The target was the cold shock protein of Austwickia chelonae.

Target sequence: MQASVHRYDEASGKAQVVTDAGEVLTVSATVVRSSGFHRLRIGQRLSLGLDESASVVRISVPGIEPRQSPAGTTPDTA

Starting nanobody, numbered sequentially: QVQLVESGGGLVQAGGSLRLSCAASGFDTSTDDLGWYRQAPGKEREFVAAIRWSDGSTYYADSVKGRFTISRDNAKNTVYLQMNSLKPEDTAVYYCAVIKLYSDGSGRGRAYWGQGTQVTVSS

Here is the predicted structure of the unmutated complex.
């Protein structure tokens, strides 16, 4: 599921995102940080991981391809 | 009931300008954001610009900062998007939007969209 960052509150660290289906969801500061982001940018595209209650529990950058994996540099293959 | 009517789209040469308008009704002036999203063929709908209606603060996607300006007319409940220095990659259907949060404190809500207006930027 993908969304755009609609608002980002620097003071609280929370974001509101709008999904491609038109849902507005809040991403907690804890989820932003645990997903590896220091901050978000308004208009940033995100992939969302939801739990069974449809709460956002993970965010990531859409369309990231593994840059290092195709050369056989993964630990499993070396 | 939220109603949104966009106008002002068209065909323009790269480097040119267009001004979009959106007449809005049924939104909450104290809590809602009004703004613009766009969708190019084969791509997802993406954020462009918005105004928090209660205080008039504006915010923009990085890709349009310095080129696009969102504004409003409070008396007419109308938002505008002035698009300058247009590029072929700005080609999309532009949707007026109301972004509404539910009043239950859940942090959830819904986006409302107009029918969209086509902007085509030719090189």

All structures and binding effects were computed rather than measured, and may be mistaken.

## Mutant 1

Predicted affinity fell sharply after the binder swaps Y59→K + L101→A + R108→S + A111→L. No reliable complex emerged. In the starting design, which remained the current lead, Y59 had touched target H6, R7 and I42, and A111 had sat against target G22. Lost packing or crowding at 111 could have been responsible.

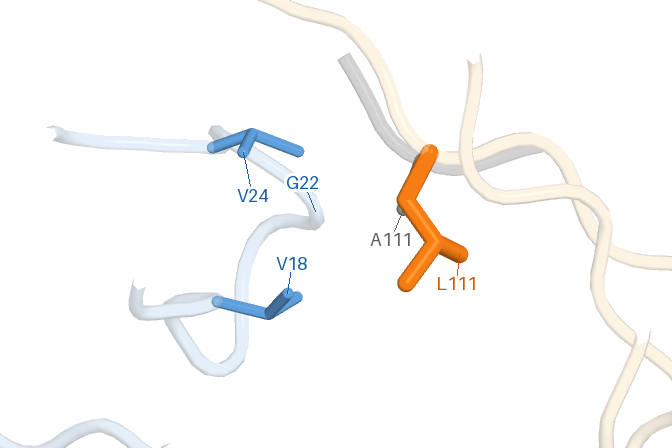
A111→L beside target V18, G22 and V24, with the old side chain gray, the new one orange and target residues blue. These views use one predicted model apiece and draw its polar contacts as dashes; the text follows the consensus of the predictions, so the two can differ.

## Mutant 2

When D33→N + A111→V was modeled, the complex was strongly destabilized, and the binder could not be placed with confidence. Binder D33 had hydrogen-bonded to target H6 and formed a salt bridge with target R7. Asparagine lacked the charge for that bridge, and branched valine may have fitted poorly against target G22.

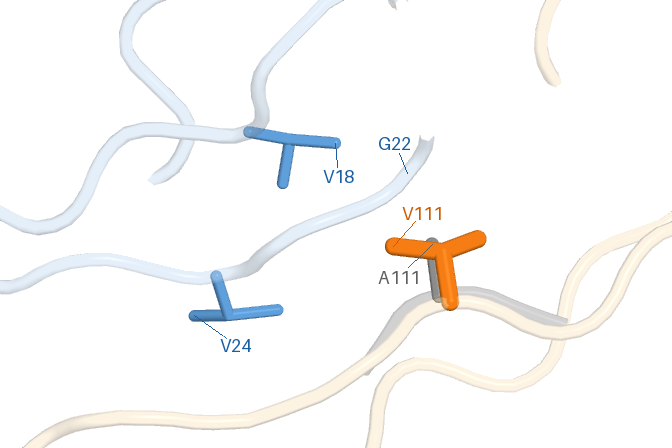
A111→V near target V18, G22 and V24.

## Mutant 3

The predicted effect of R52→K + Y59→N + G105→D + A111→S on binding was positive, and this mutant became the current lead. Binder S111 kept its backbone pairing with target G22 and added a side-chain hydrogen bond to that backbone. Binder K52 stayed beside target R7, N59 retained only the packing on target I42, and D105 made no lasting contact. The new hydroxyl was a plausible contributor, though no swap was isolated.

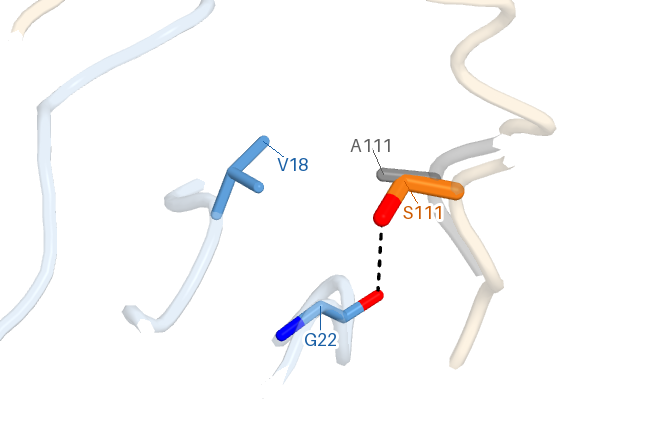
A111→S near target V18 and G22.

## Mutant 4

Computed affinity after D33→T + Y102→Q + G107→D + S111→I dropped far below the current lead's. No dependable pose was found. The swaps removed the charge facing target R7 and the hydroxyl bonded to target G22, and either loss could have mattered.

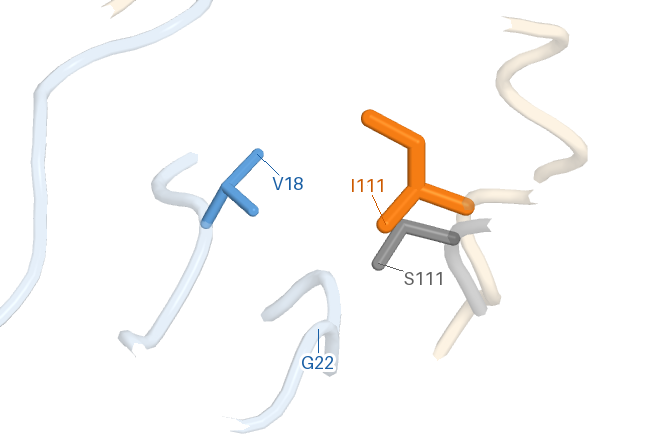
S111→I near target V18 and G22.

## Mutant 5

With K52→D + N59→I + G107→L, the modeled complex was much less stable. Binder D52 replaced a like-charge pairing with a salt bridge to target R7, but I59 shifted from target I42 to H6, and L107 lost the backbone hydrogen bond to target T26. Binder Y37 also let go of target H6 and V18. These disruptions apparently outweighed the better charge match.

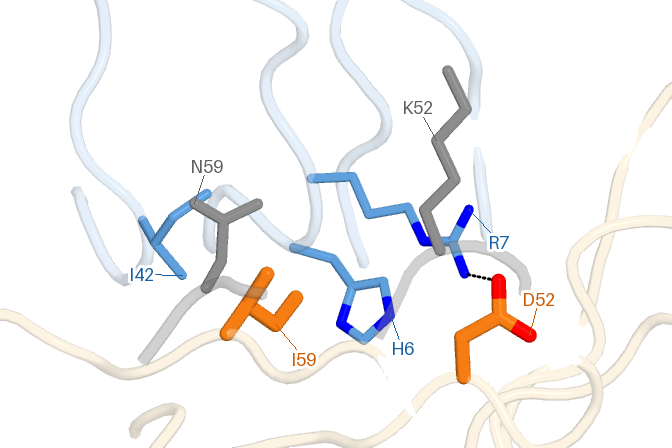
N59→I + K52→D near target H6, R7 and I42.

## Mutant 6

The computed effect of A50→S + L101→I + G109→F + S111→G on binding was strongly negative, with no trustworthy pose to inspect. Binder G109 had paired backbone to backbone with target V24, a close approach that phenylalanine might have obstructed. Glycine at 111 also gave up the serine hydroxyl.

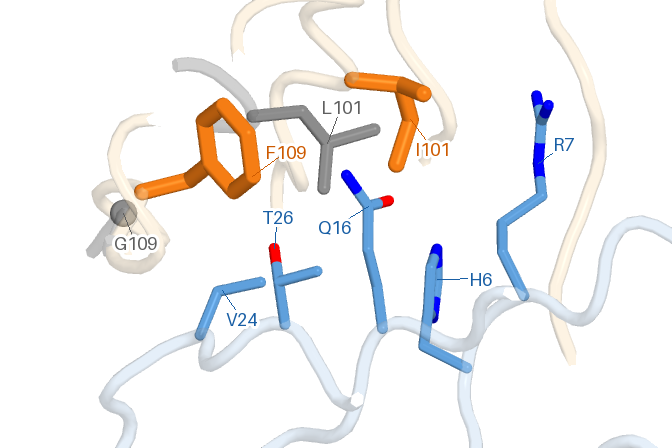
L101→I + G109→F near target H6, R7, Q16, V24 and T26.

## Mutant 7

Predicted affinity decreased greatly following D33→Y + L101→F + R110→K + S111→A. Binder Y33 still hydrogen-bonded to target R7 but could not form the salt bridge, and neither it nor binder Y37 hydrogen-bonded to target H6. A111 lost the side-chain bond to target G22. Packing by F101 on target H6, Q16 and V24 seemed a poor exchange for these polar contacts.

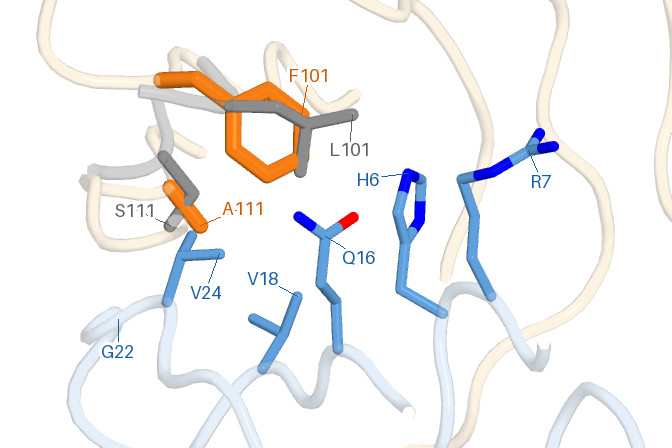
L101→F + S111→A near target H6, R7, Q16, G22 and V24.

## Mutant 8

When K100→R + S103→F + R108→I was modeled, the complex was destabilized. Binder F103 gained packing on target R7 and Q16, while I108 stayed on target L25 but lost arginine's hydrogen bond to the target S53 backbone. R100 only grazed target V24. The lost bond or the ring's placement may have been costly.

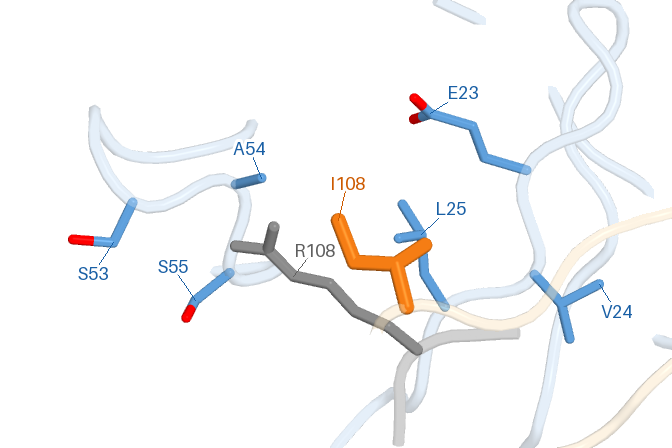
R108→I near target E23, L25 and S53.

## Mutant 9

The predicted effect of T29→S + K100→R on binding was roughly neutral, so the current lead was kept. Neither new residue held a steady target contact. Elsewhere, binder E44 and F47 gained packing on target D20 and H6, respectively, perhaps offsetting the loss of binder S111's backbone pairing with target G22.

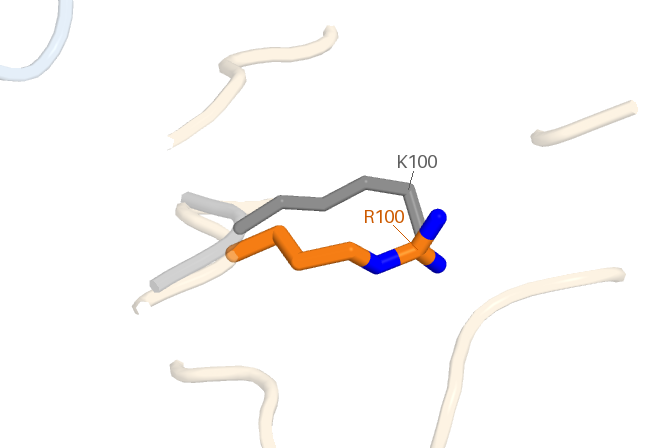
K100→R, with no target residue near enough to draw.

## Mutant 10

Expected affinity fell steeply after N59→Y + L101→T + S106→K + S111→A. The restored tyrosine touched only target I42, and K106 stayed clear of the target. The smaller T101 lost packing on target R7, and A111 lost the hydroxyl bond to target G22, making these the likelier causes.

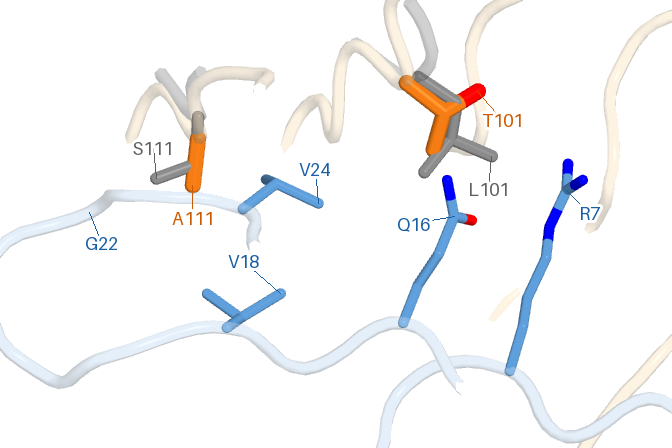
S111→A + L101→T near target R7, Q16 and G22.

## Mutant 11

Modeling L101→F + S106→I + R110→S gave a less stable complex. Binder F101 spread across target H6, R7, Q16 and V24, while I106 and S110 made only glancing contact. Binder K52 lost its packing on target R7, and S111 its backbone pairing with target G22. The larger ring may have nudged them out of place.

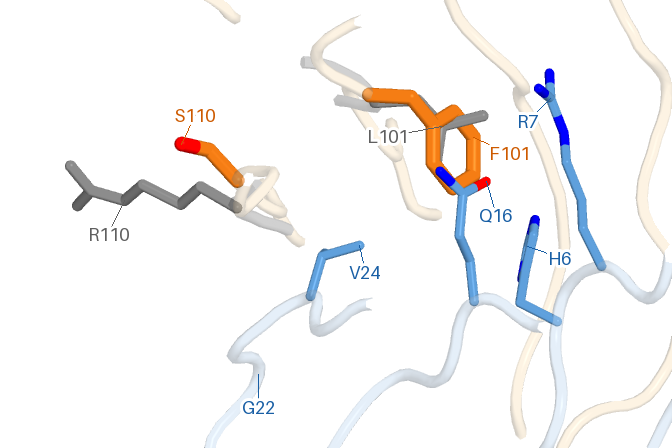
L101→F + R110→S near target H6, R7, Q16, G22 and V24.

## Mutant 12

D33→E + G107→S + R108→N had a strongly negative effect on predicted binding. Binder E33 preserved the hydrogen bond to target H6 and the salt bridge to target R7, though not the H6 packing. S107 and N108 lost the hydrogen bonds to target T26 and S53, suggesting that this stretch of the binder's CDR3 loop had loosened.

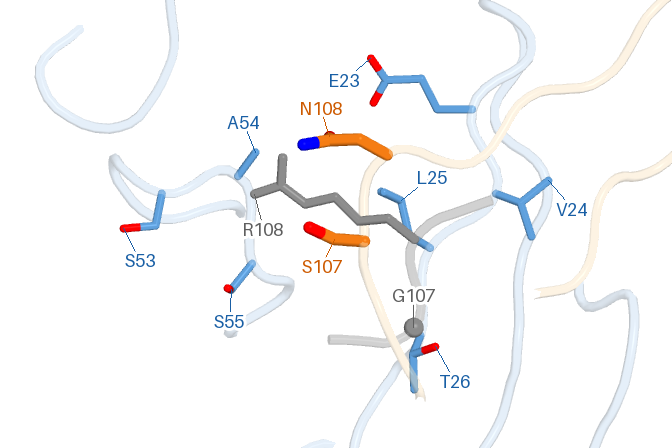
R108→N + G107→S near target L25, T26, S53 and A54.

## Mutant 13

Relative to the current lead, computed affinity decreased with K52→L + L101→I. Binder L52 removed a positive charge beside target R7 but hardly reached that residue. I101 packed on target R7 and Q16 as leucine had, while binder Y37 slipped off target V18. The contacts offered no decisive explanation.

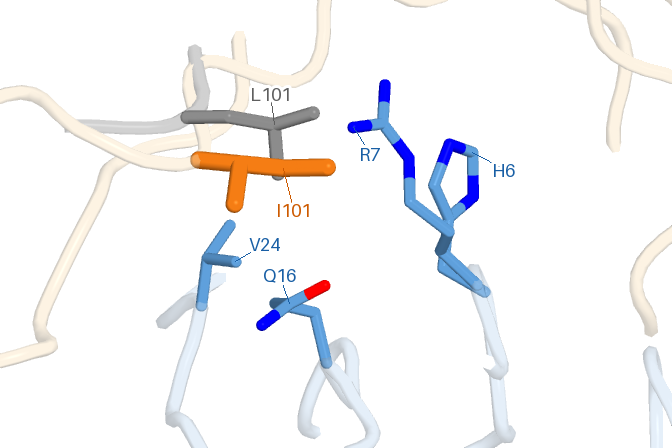
L101→I near target H6, R7, Q16 and V24.

## Mutant 14

When L101→T + Y102→L + S111→A was modeled, the complex lost stability. Binder L102 engaged target Q16, V24 and L25, and binder D105 formed a salt bridge with target K14. However, T101 left target Q16, binder I99 left target V24, and A111 lacked the hydroxyl for target G22. The new contacts seemingly did not repay those losses.

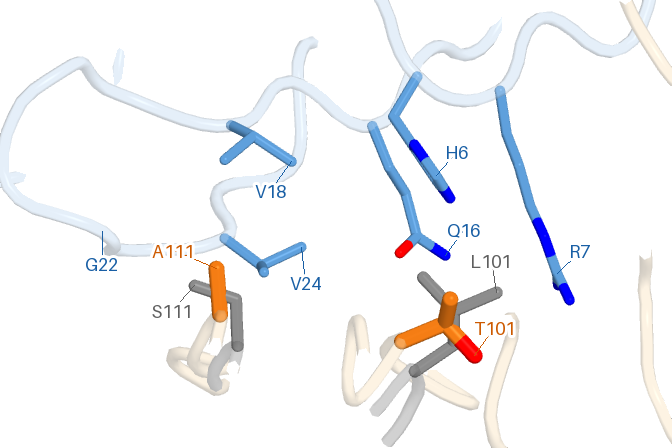
L101→T + S111→A near target R7, Q16, G22 and V24.

## Mutant 15

The expected effect of K52→F + R108→L + S111→D on binding was severely negative, and no convincing complex formed. Aspartate at 111 would have brought a negative charge close to the target G22 backbone, where serine had hydrogen-bonded. That was a plausible mismatch, but the other swaps could have contributed.

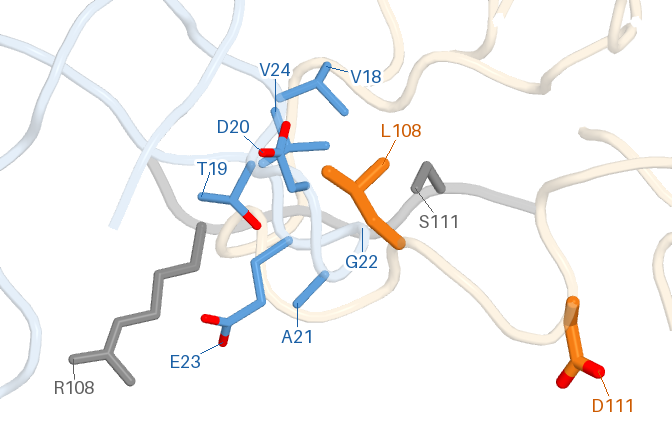
R108→L + S111→D, laid onto the earlier design's pose, near target D20, G22, E23 and V24.

## Mutant 16

Predicted affinity was far lower following D33→R + K52→N + G109→P + S111→A. Binder R33 put a like charge next to target R7 in place of the salt bridge, and N52 lost contact. P109, having no amide hydrogen, rested on target V24 without the backbone pairing. Both charge reversal and broken pairing probably hurt.

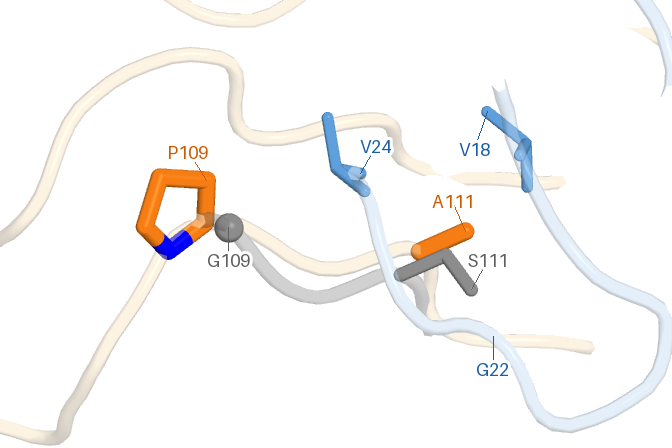
S111→A + G109→P near target V18, G22 and V24.

## Mutant 17

When Y102→K + S103→F + R108→I was modeled, the complex was stabilized, and this mutant became the current lead. Binder F103 lay against target V24 and L25, and I108 against target E23 and L25, covering a largely hydrophobic stretch of strand. Mutant 8 had shared both swaps, but its ring had sat on target R7 and Q16. K102 made no lasting contact, so replacing the tyrosine may have helped by letting the loop settle differently.

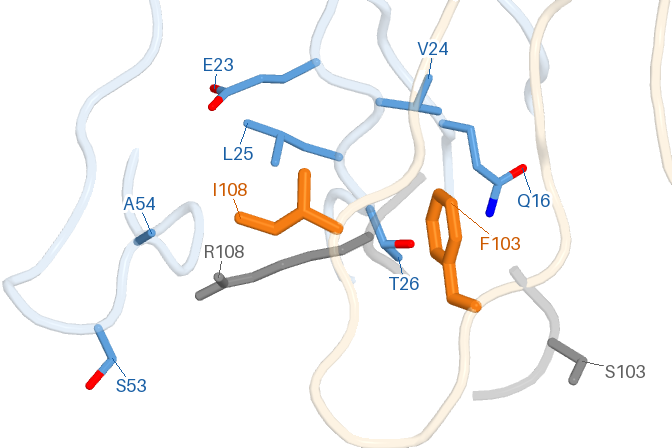
R108→I + S103→F near target Q16, E23, V24 and L25.

## Mutant 18

The effect of T29→S + K100→R on predicted binding was positive, and both swaps joined the current lead. Binder S29 made no steady contact and R100 only brushed target V24, so the contacts did not explain the gain. The same pair had been about neutral in mutant 9, suggesting that its value depended on the surrounding loop.

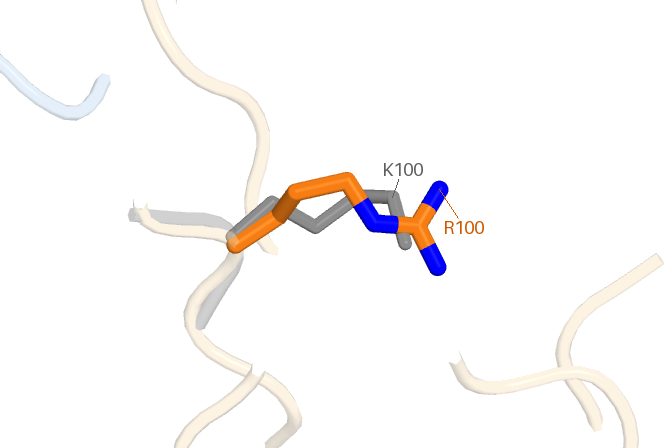
K100→R, with no target residue within drawing range.

## Final design

Mutant 18 was the best overall, with predicted binding far better than the starting design's. It carried T29→S + R52→K + Y59→N + K100→R + Y102→K + S103→F + G105→D + R108→I + A111→S, and its interface was modeled with confidence.

Final sequence: QVQLVESGGGLVQAGGSLRLSCAASGFDSSTDDLGWYRQAPGKEREFVAAIKWSDGSTNYADSVKGRFTISRDNAKNTVYLQMNSLKPEDTAVYYCAVIRLKFDDSGIGRSYWGQGTQVTVSS

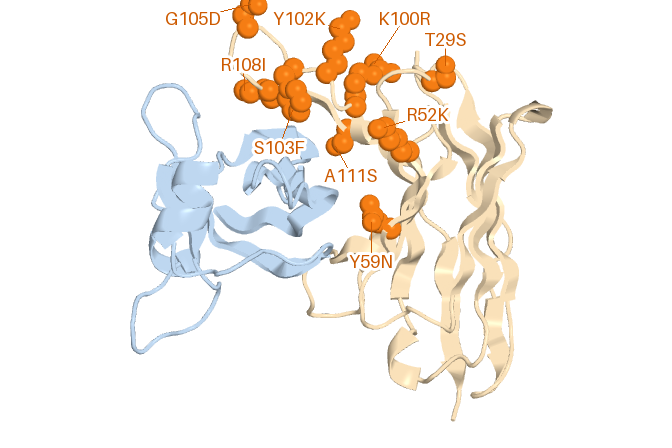
The whole final complex, with the target pale blue, the binder pale orange and side chains that differ from the start as orange spheres.

The predictions favored a binder that held target H6 and R7 with polar contacts and paired its backbone with target G22 and V24. That meant aspartate at binder 33, glycine at 109 and a small hydrogen-bonding serine at 111. Hydrophobic binder residues surrounded these contacts: I99 on target H6, V18 and V24, L101 on target R7 and Q16, and F103 and I108 along target E23 to L25. The last pair was favored only alongside K102.

The binder's framework, never varied, supplied aromatic and charged contacts. Y37 met target H6 and V18, F47 met target H6, I42 and G43, and D62 formed a salt bridge with target R41.

Predicted binding suffered in every mutant that replaced binder D33, L101, G107 or G109, put a bulky or acidic residue at 111, or removed its serine. Those swaps always came with others, so individual blame remained uncertain. Overall, the predictions favored keeping these anchors and avoiding extra packing or salt bridges gained at their expense.